# Tuning an Antibody Against a YggL Family Protein

The target is a YggL family protein from Betaproteobacteria. Its binding site spans helices, strands and loops, mixing exposed hydrophobic side chains with acidic residues and a glycine-rich stretch.

Target sequence: MPLPANKQRSRRQRKKMHIGEFQELGFEYEVTPAAELAPQEQEVLMEKFLEEIILPRGLMLGGWLNDGFVSAFPRGSATEEDRQAVEAWLKAHVNGAQVKLSALKDAWYVED

The binder is an antibody Fv, which starts as: VH: QVQLQESGPGLVKPSETLSLTCTVSGFTSKLVFWHWVRQAPGKGLEWLGVINLEGEKAYNTPFTSRLTISVDTSKNQFSLKLSSVTAADTAVYYCARYSLMPADHWGQGTLVTVSS VL: EIVLTQSPDFQSVTPKEKVTITCRASQSVLKSLHWYQQKPDQSPKLLIKHASTLASGIPSRFSGSGSGTDFTLTINSLEAEDAATYYCQQTLSFPVTFGQGTKLEIK

The predicted pose of the binder on its target:
């Protein structure tokens, strides 16, 4: 996703807008299970996902099991290390699933 | 099971600090986020900020200079302070529990009027 | 910030009719879009989570659909008790934002 149009901006504006030196990064994931999971199974997996990887790493999650966006909470960027840990977790816990992750990208100006 | 109750003064003078407490009963969990949301009379919902039980927090951008959200785990309480209030801060203030990101439990709301 | 725009702002409807409310996001929110019902003098109540999953205790006449930027809340056969204001909310990224609301009234 492109950042807002290029303009001369103060440090305070850049900090408020999360651009330049204040850019924060995250990543998307997509999970296609080999077989459709029941709603209750998805909730159990999501809770485990949050408890084991997302929250301990200081991350937050938007979305659901099938696709979501991972970013740092409350501030900062997700790292390549975080991205790899999430990928490994999803592959290990969603049997037979196809797992795709994006590269690190802007967490504030996200586009599909 | 889980209940949230907002408390605090219903009337605050302009330029002073609005201070509210949300008392939580029946449940505490690291897997949830606690949010403050407000609604001015006749208007829509406005998200103010969030805190978890570890004290990590995020604020909506217009409020970053005036808003403080805190947690006291010994009392199962989350607090909100909004400084330098004006009439524009008159609203019903809600605390809410977000589990897996949507708010599944809300307090009753408390009206705070900013007036001389 | 992600702006959510609901349509319509207001709708006067007859009981038993199908009602459709839309929510459009200024950028993709994937499926992190939720719907709330708020009756006068009450707190908001979660109806639909994650675009299409009914919240606990919500009647099956409510349904949600969509992903990305375009979302729909449907009430299949309106009942008198459904008169309320409905809000969409995105939780993909901070700040968390709500749509401006859609007020439904019974004719």

Every structure and binding effect described here is predicted by computation, and none is measured in a laboratory. Numbering runs sequentially along each chain rather than by an antibody scheme. Binder residues are marked VH or VL, and unmarked residues belong to the target.

At the start, VH F33, VH V50, VH E56 and VL F94 gather around the target's F73, while VH L100 and VL H50 meet W64. Each step makes one or more replacements in the template, the best design so far.

## 1. VL Q27→R + VL F94→W

What is the expected binding outcome of VL Q27→R + VL F94→W? It is likely comparable to the template, which stays unchanged.

In CDR-L1, arginine turns a passing contact into a hydrogen bond with the backbone of W108. In CDR-L3, tryptophan keeps phenylalanine's contacts with M60 and F73 and also reaches W108. These added contacts bring no net predicted benefit.

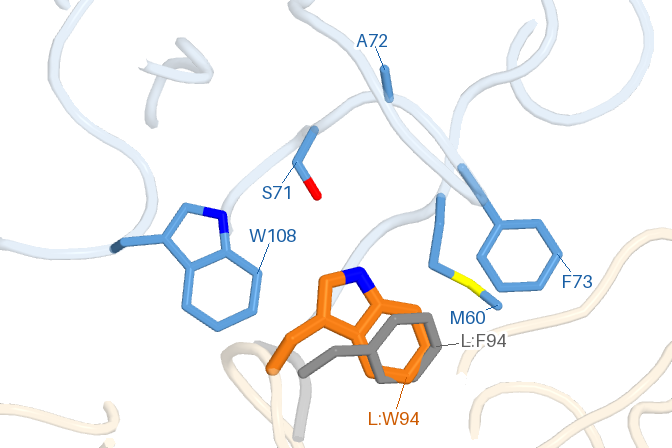
VL F94→W is shown with the old side chain in gray, the new one in orange, and target residues including M60, F73 and W108 in blue. Here and below, any dashes link polar atoms that lie close in one sampled model; the description keeps to bonds found in a majority of the models.

## 2. VH A58→W

How does VH A58→W affect this binder? It probably underperforms the template and is dropped.

This CDR-H2 alanine just grazes F73 and P74. With tryptophan, the complex cannot be modelled reliably, so the new contacts are unknown. The large ring may simply lack room beside this target loop.

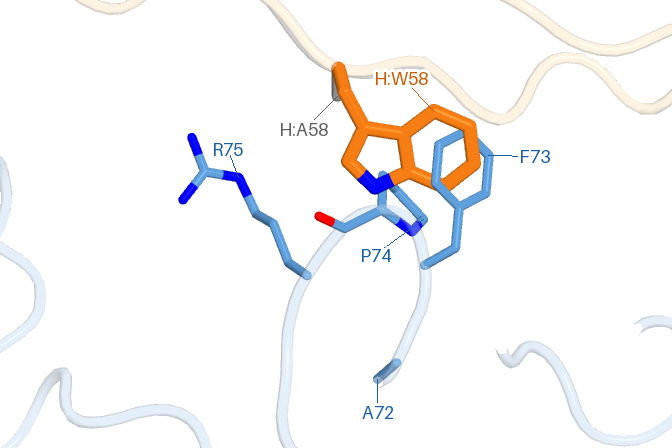
VH A58→W is laid onto the earlier design's pose beside target A72, F73, P74 and R75.

## 3. VL S93→R

Would you expect VL S93→R to help the binder engage the target? Yes, it is predicted to help, and it enters the template.

The CDR-L3 serine only brushes A107. Arginine lies against F69 and hydrogen-bonds to the backbone of D106, so its long stem and polar tip both seem useful. Elsewhere, VH F33 trades L55 for M60, VL Q27 settles against V110, and VL L30 reaches D67.

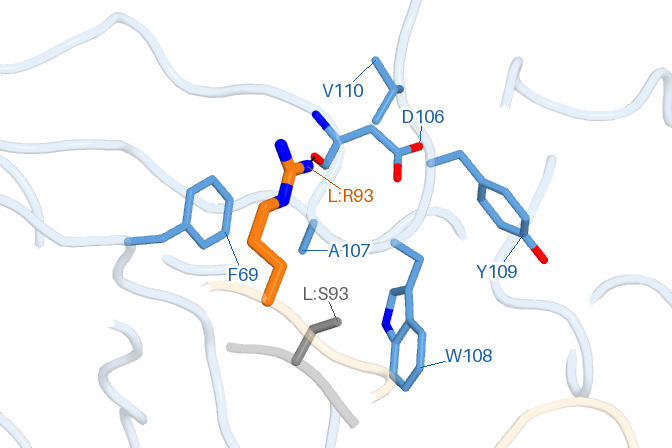
VL S93→R is shown near target F69, D106, A107 and W108.

## 4. VL H50→I

Would VL H50→I be a gain or a loss for binding? A predicted loss, so histidine stays.

Both side chains rest against W64 from CDR-L2, so the contacts alone do not explain the result. A flat histidine ring may fit tryptophan better than branched isoleucine does.

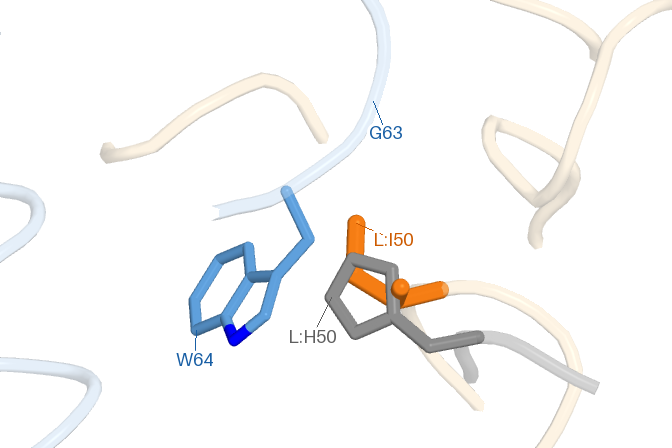
VL H50→I is shown beside target G63 and W64.

## 5. VL K49→R

If we swap in VL K49→R, does the binder hold on any differently? Yes, its modelled hold weakens, and the template keeps lysine.

This framework lysine forms a salt bridge with E43. Arginine has the same charge but finds no lasting partner, and contacts from VH F33 to M60, VL Q27 to V110 and VL L92 to G68 disappear, although VH F33 regains L55. The bridge seems to depend on shape as well as charge.

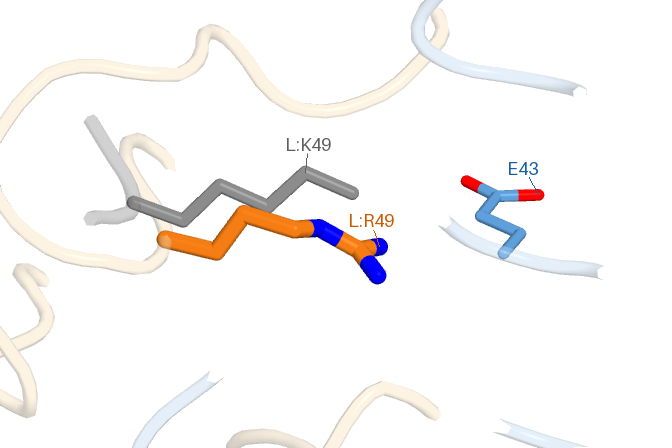
VL K49→R is shown with target E43.

## 6. VH K57→A

How is VH K57→A expected to bind relative to the template? Binding is likely improved, and alanine is carried forward.

Lysine skims F73 and P74 from CDR-H2, and alanine skims only P74. Nearby, VH N52 comes into contact with F73 as VH E56 leaves it. The benefit may be indirect, with removal of the long, charged side chain letting the loop settle differently.

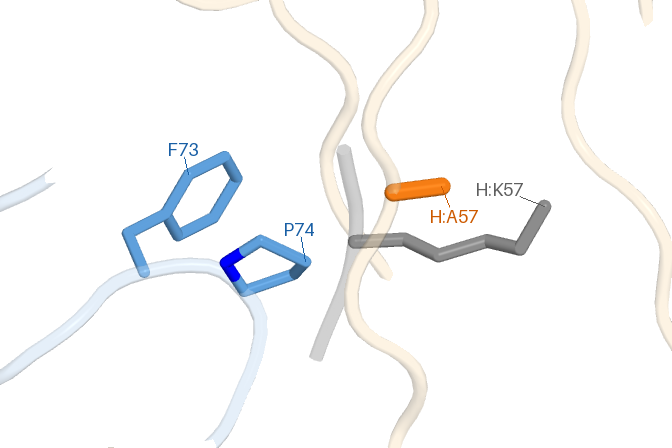
VH K57→A is shown beside target F73 and P74.

## 7. VH E56→D + VL L30→F

How does VH E56→D + VL L30→F compare with the template? It probably outperforms it, and both replacements are kept.

In CDR-H2, glutamate contacts P74, while the shorter aspartate meets both F73 and P74. In CDR-L1, phenylalanine retains leucine's contacts with D67 and G68 and extends to E28, plausibly because a broad ring covers more of the strand surface. Either replacement could supply the gain.

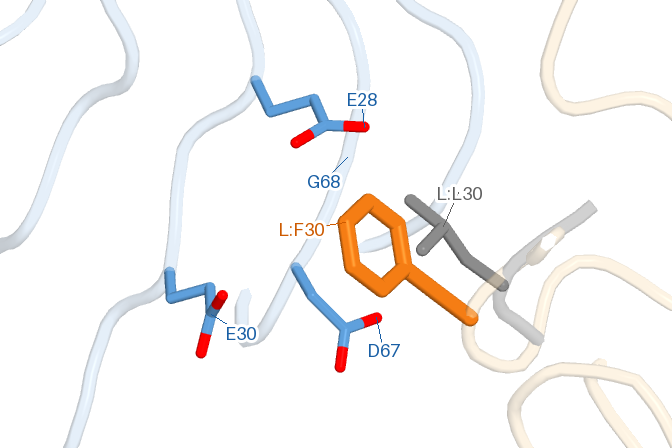
VL L30→F is shown with target E28, E30, D67 and G68.

## 8. VH A57→P

Would you expect VH A57→P to help engagement? No, it is predicted to hinder it, so alanine remains.

Both residues make only glancing contact with F73 and P74, which leaves the loss unexplained. Proline restricts the backbone and removes its amide hydrogen, which may disturb CDR-H2.

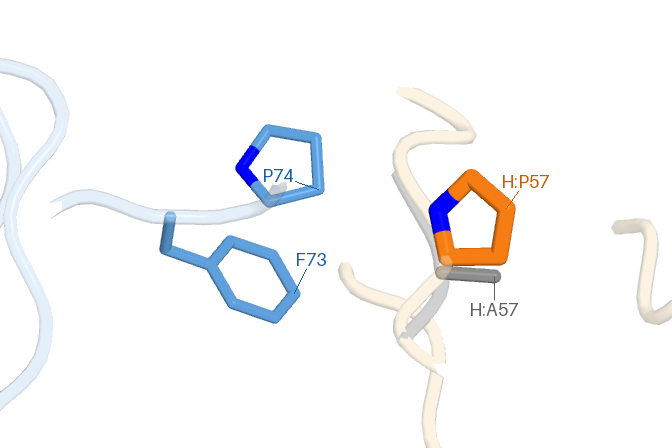
VH A57→P is shown near target F73 and P74.

## 9. VH D56→L + VL L92→I

Would VH D56→L + VL L92→I be a gain or a loss? A computed loss, and neither replacement is kept.

The new CDR-H2 leucine touches F73 and P74, as aspartate does. The CDR-L3 isoleucine keeps G68 and F69 and adds G62. These contacts reveal no cause. Losing a polar group in VH or adding a branch near the backbone in VL could be responsible.

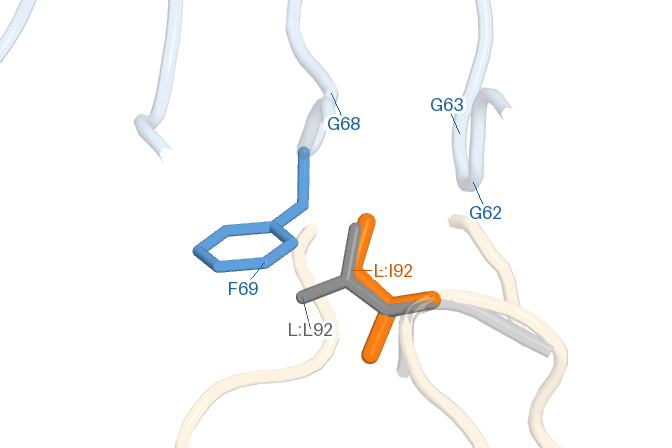
VL L92→I is shown with target G62, G63, G68 and F69.

## 10. VH L100→D

Does swapping in VH L100→D change the binder's hold? Yes, it is predicted to loosen, so leucine stays.

This CDR-H3 leucine nestles against the target's hydrophobic L50 and W64. Aspartate still meets W64 but gives up L50 and puts a negative charge near E43, while VH F33 loses F73. Charge repulsion and reduced hydrophobic contact probably both contribute.

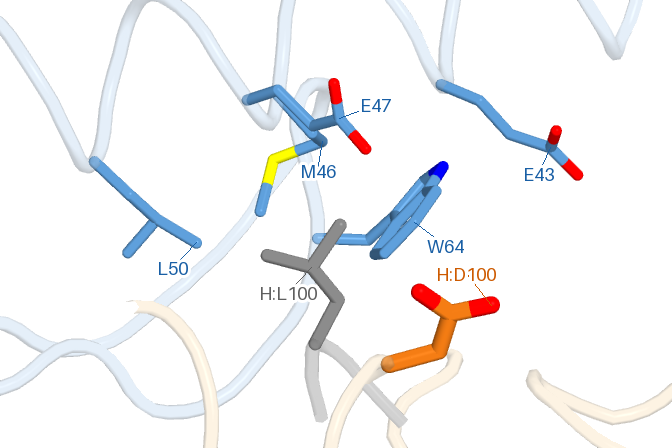
VH L100→D is shown among target E43, E47, L50 and W64.

## 11. VH A57→K + VL F30→L

What binding outcome is expected from VH A57→K + VL F30→L? Binding is likely much impaired, and the template stands.

Both positions return to their starting residues. Leucine keeps E28 and G68 but loses D67. Lysine only grazes P74, while VH N52 and VH A58 lose F73 and VH D56 loses P74. A new hydrogen bond from VL Q27 to the backbone of W108 does not compensate. The result agrees with steps 6 and 7, without showing which reversal costs more.

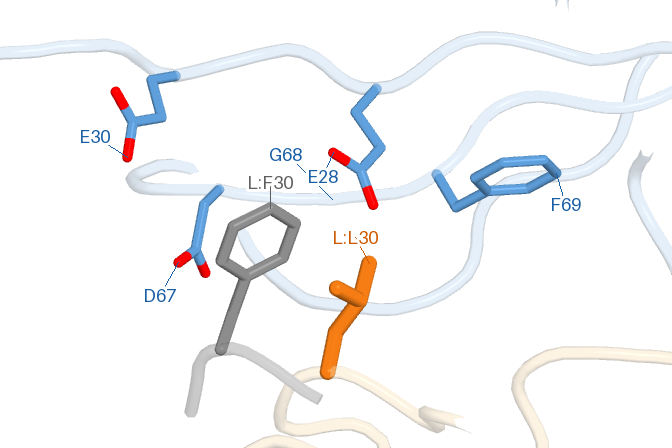
VL F30→L is shown near target E28, D67 and G68.

## 12. VH N52→G

How does the binder fare with VH N52→G? It probably falls short of the template, which retains asparagine.

Asparagine leans on F73 from CDR-H2, whereas glycine has no side chain and makes no stable contact. The lost packing is a likely cause, perhaps along with a more flexible loop.

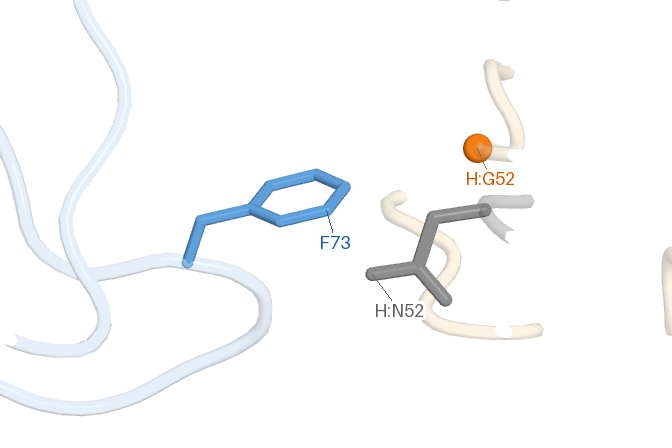
VH N52→G is shown beside target F73.

## 13. VL R93→D

Should VL R93→D help the binder engage? No, it is expected to hinder engagement severely, and arginine stays.

Arginine contacts F69 and bonds to the backbone of D106, while the aspartate variant yields no trustworthy bound arrangement. Aspartate is short, cannot donate that hydrogen bond and would bring negative charge toward an acidic residue, any of which might matter.

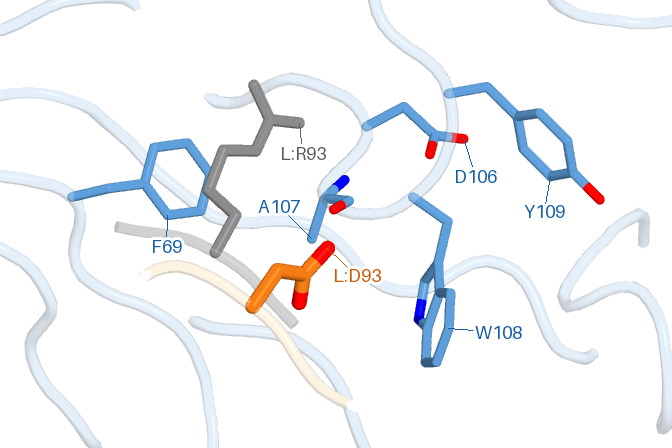
VL R93→D is shown with target F69, D106 and W108.

## 14. VH F33→E

Is VH F33→E a gain or a loss for binding? A large predicted loss, so phenylalanine is retained.

This CDR-H1 ring sits against M60 and F73. With glutamate, the binder's placement is too uncertain to assign contacts. Burying a charge against that hydrophobic patch would probably be costly.

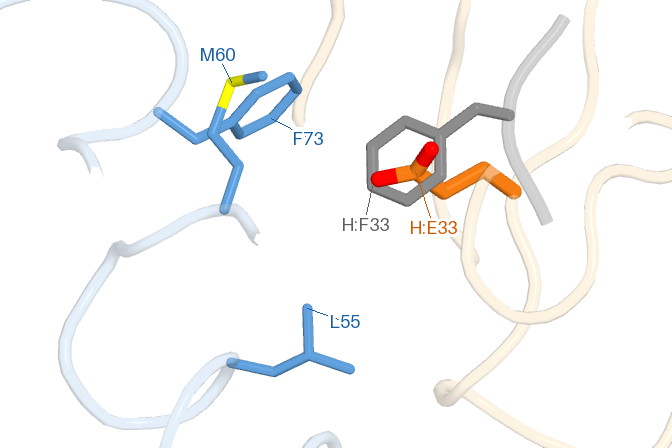
VH F33→E is shown near target L55, M60 and F73.

## 15. VH S99→K + VH M101→Q

If we swap in VH S99→K + VH M101→Q, does the binder hold on differently? Yes, it is predicted to hold on better, and both replacements join the template.

In CDR-H3, serine has no regular partner and methionine only brushes E43. The new lysine lightly touches E47, where opposite charges may attract. Glutamine fits against G62 and hydrogen-bonds to the backbone of G63, which glycine leaves accessible. That bond is an appealing explanation, but neither replacement is tested alone.

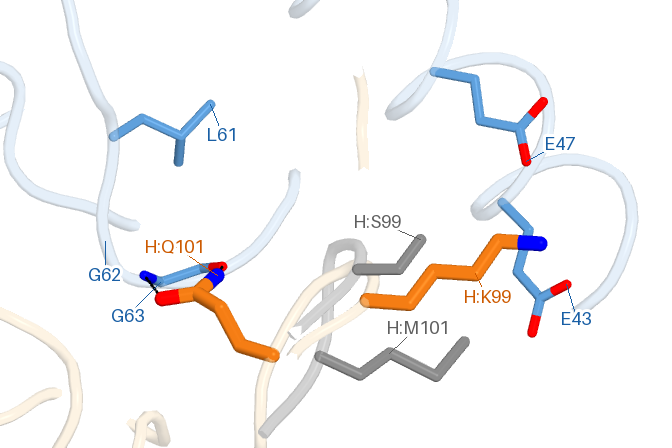
VH S99→K + VH M101→Q is shown with target E43, E47, G62 and G63.

## 16. VL S32→K

What should VL S32→K do to binding relative to the template? It likely impairs it greatly, so serine stays.

The small CDR-L1 serine hydrogen-bonds to the backbone of G63. Lysine instead presses against G63 and W64 and forms a salt bridge with D67, while VH Q101 loses its G62 contact and its own bond to G63. The new bridge apparently cannot repay the loss of these backbone bonds.

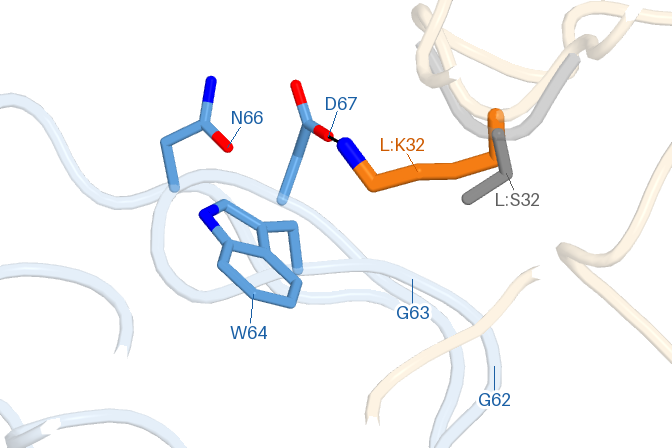
VL S32→K is shown beside target G62, G63, W64 and D67.

## 17. VH K30→F + VL L92→Q

How does VH K30→F + VL L92→Q affect the binder? It probably underperforms the template by a wide margin and is discarded.

In CDR-H1, lysine grazes L55, whereas phenylalanine rests on E51. In CDR-L3, glutamine exchanges leucine's packing against G68 and F69 for a hydrogen bond to the backbone of D67. VL T91 gains a backbone bond with G63, but VL R93 comes near the like-charged K105. VH L31 also loses L50, VH Q101 loses G62, and VL F30 loses E28. The interface seems to shift broadly, and neither replacement can be singled out.

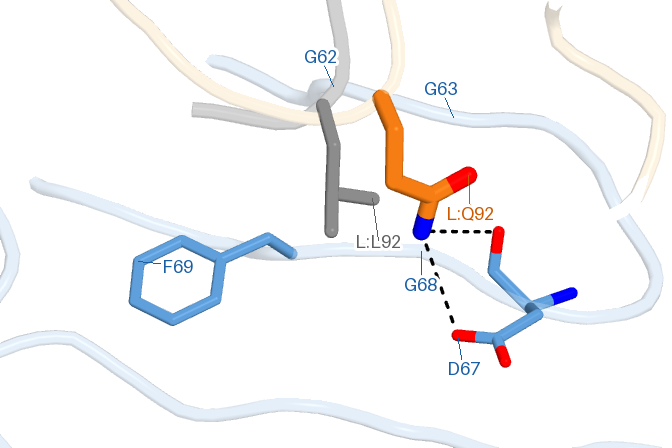
VL L92→Q is shown with target D67, G68 and F69.

## The resulting design

The best design is the template from step 15, carrying VH E56→D + VH K57→A + VH S99→K + VH M101→Q + VL L30→F + VL S93→R. It is predicted to bind far better than the starting antibody, and its interface is modelled with confidence.

Final sequence: VH: QVQLQESGPGLVKPSETLSLTCTVSGFTSKLVFWHWVRQAPGKGLEWLGVINLEGDAAYNTPFTSRLTISVDTSKNQFSLKLSSVTAADTAVYYCARYKLQPADHWGQGTLVTVSS VL: EIVLTQSPDFQSVTPKEKVTITCRASQSVFKSLHWYQQKPDQSPKLLIKHASTLASGIPSRFSGSGSGTDFTLTINSLEAEDAATYYCQQTLRFPVTFGQGTKLEIK

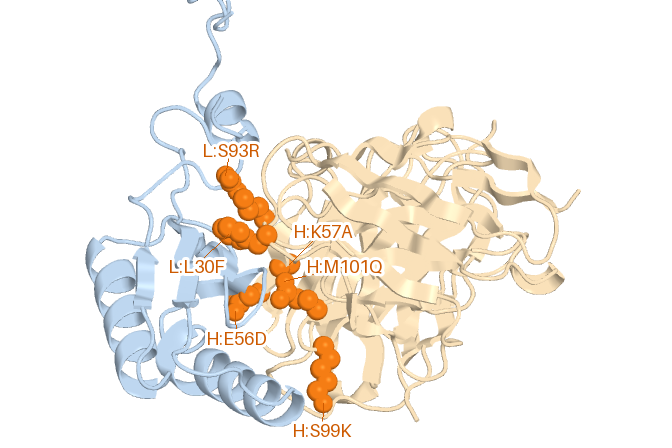
The whole final complex is shown with the target in pale blue, the binder in pale orange, and side chains that differ from the start as orange spheres.

## What this target wants

The predictions favor hydrophobic and aromatic cover for the target's exposed nonpolar patches. VH F33, VH V50 and VL F94 serve M60 and F73, while VH L100 and the ring of VL H50 meet W64. Around F73 and P74, the favored CDR-H2 combines VH N52 and VH D56 with the small VH A57 and VH A58. Along the strands, it is VL F30 and VL L92 that cover G68 and its neighbors.

They also favor polar side chains of the right length to bond with the target's backbone: VL R93 at D106, and VL S32 and VH Q101 at G63. Near the acidic E43, lysine is preferred to arginine at VL 49.

The replacements to avoid are acidic residues at VH 33, VH 100 or VL 93, bulky ones at VH 58 or VL 32, proline at VH 57 and glycine at VH 52. An added contact, even a salt bridge, can be a poor trade in these predictions when it displaces existing packing and backbone hydrogen bonds.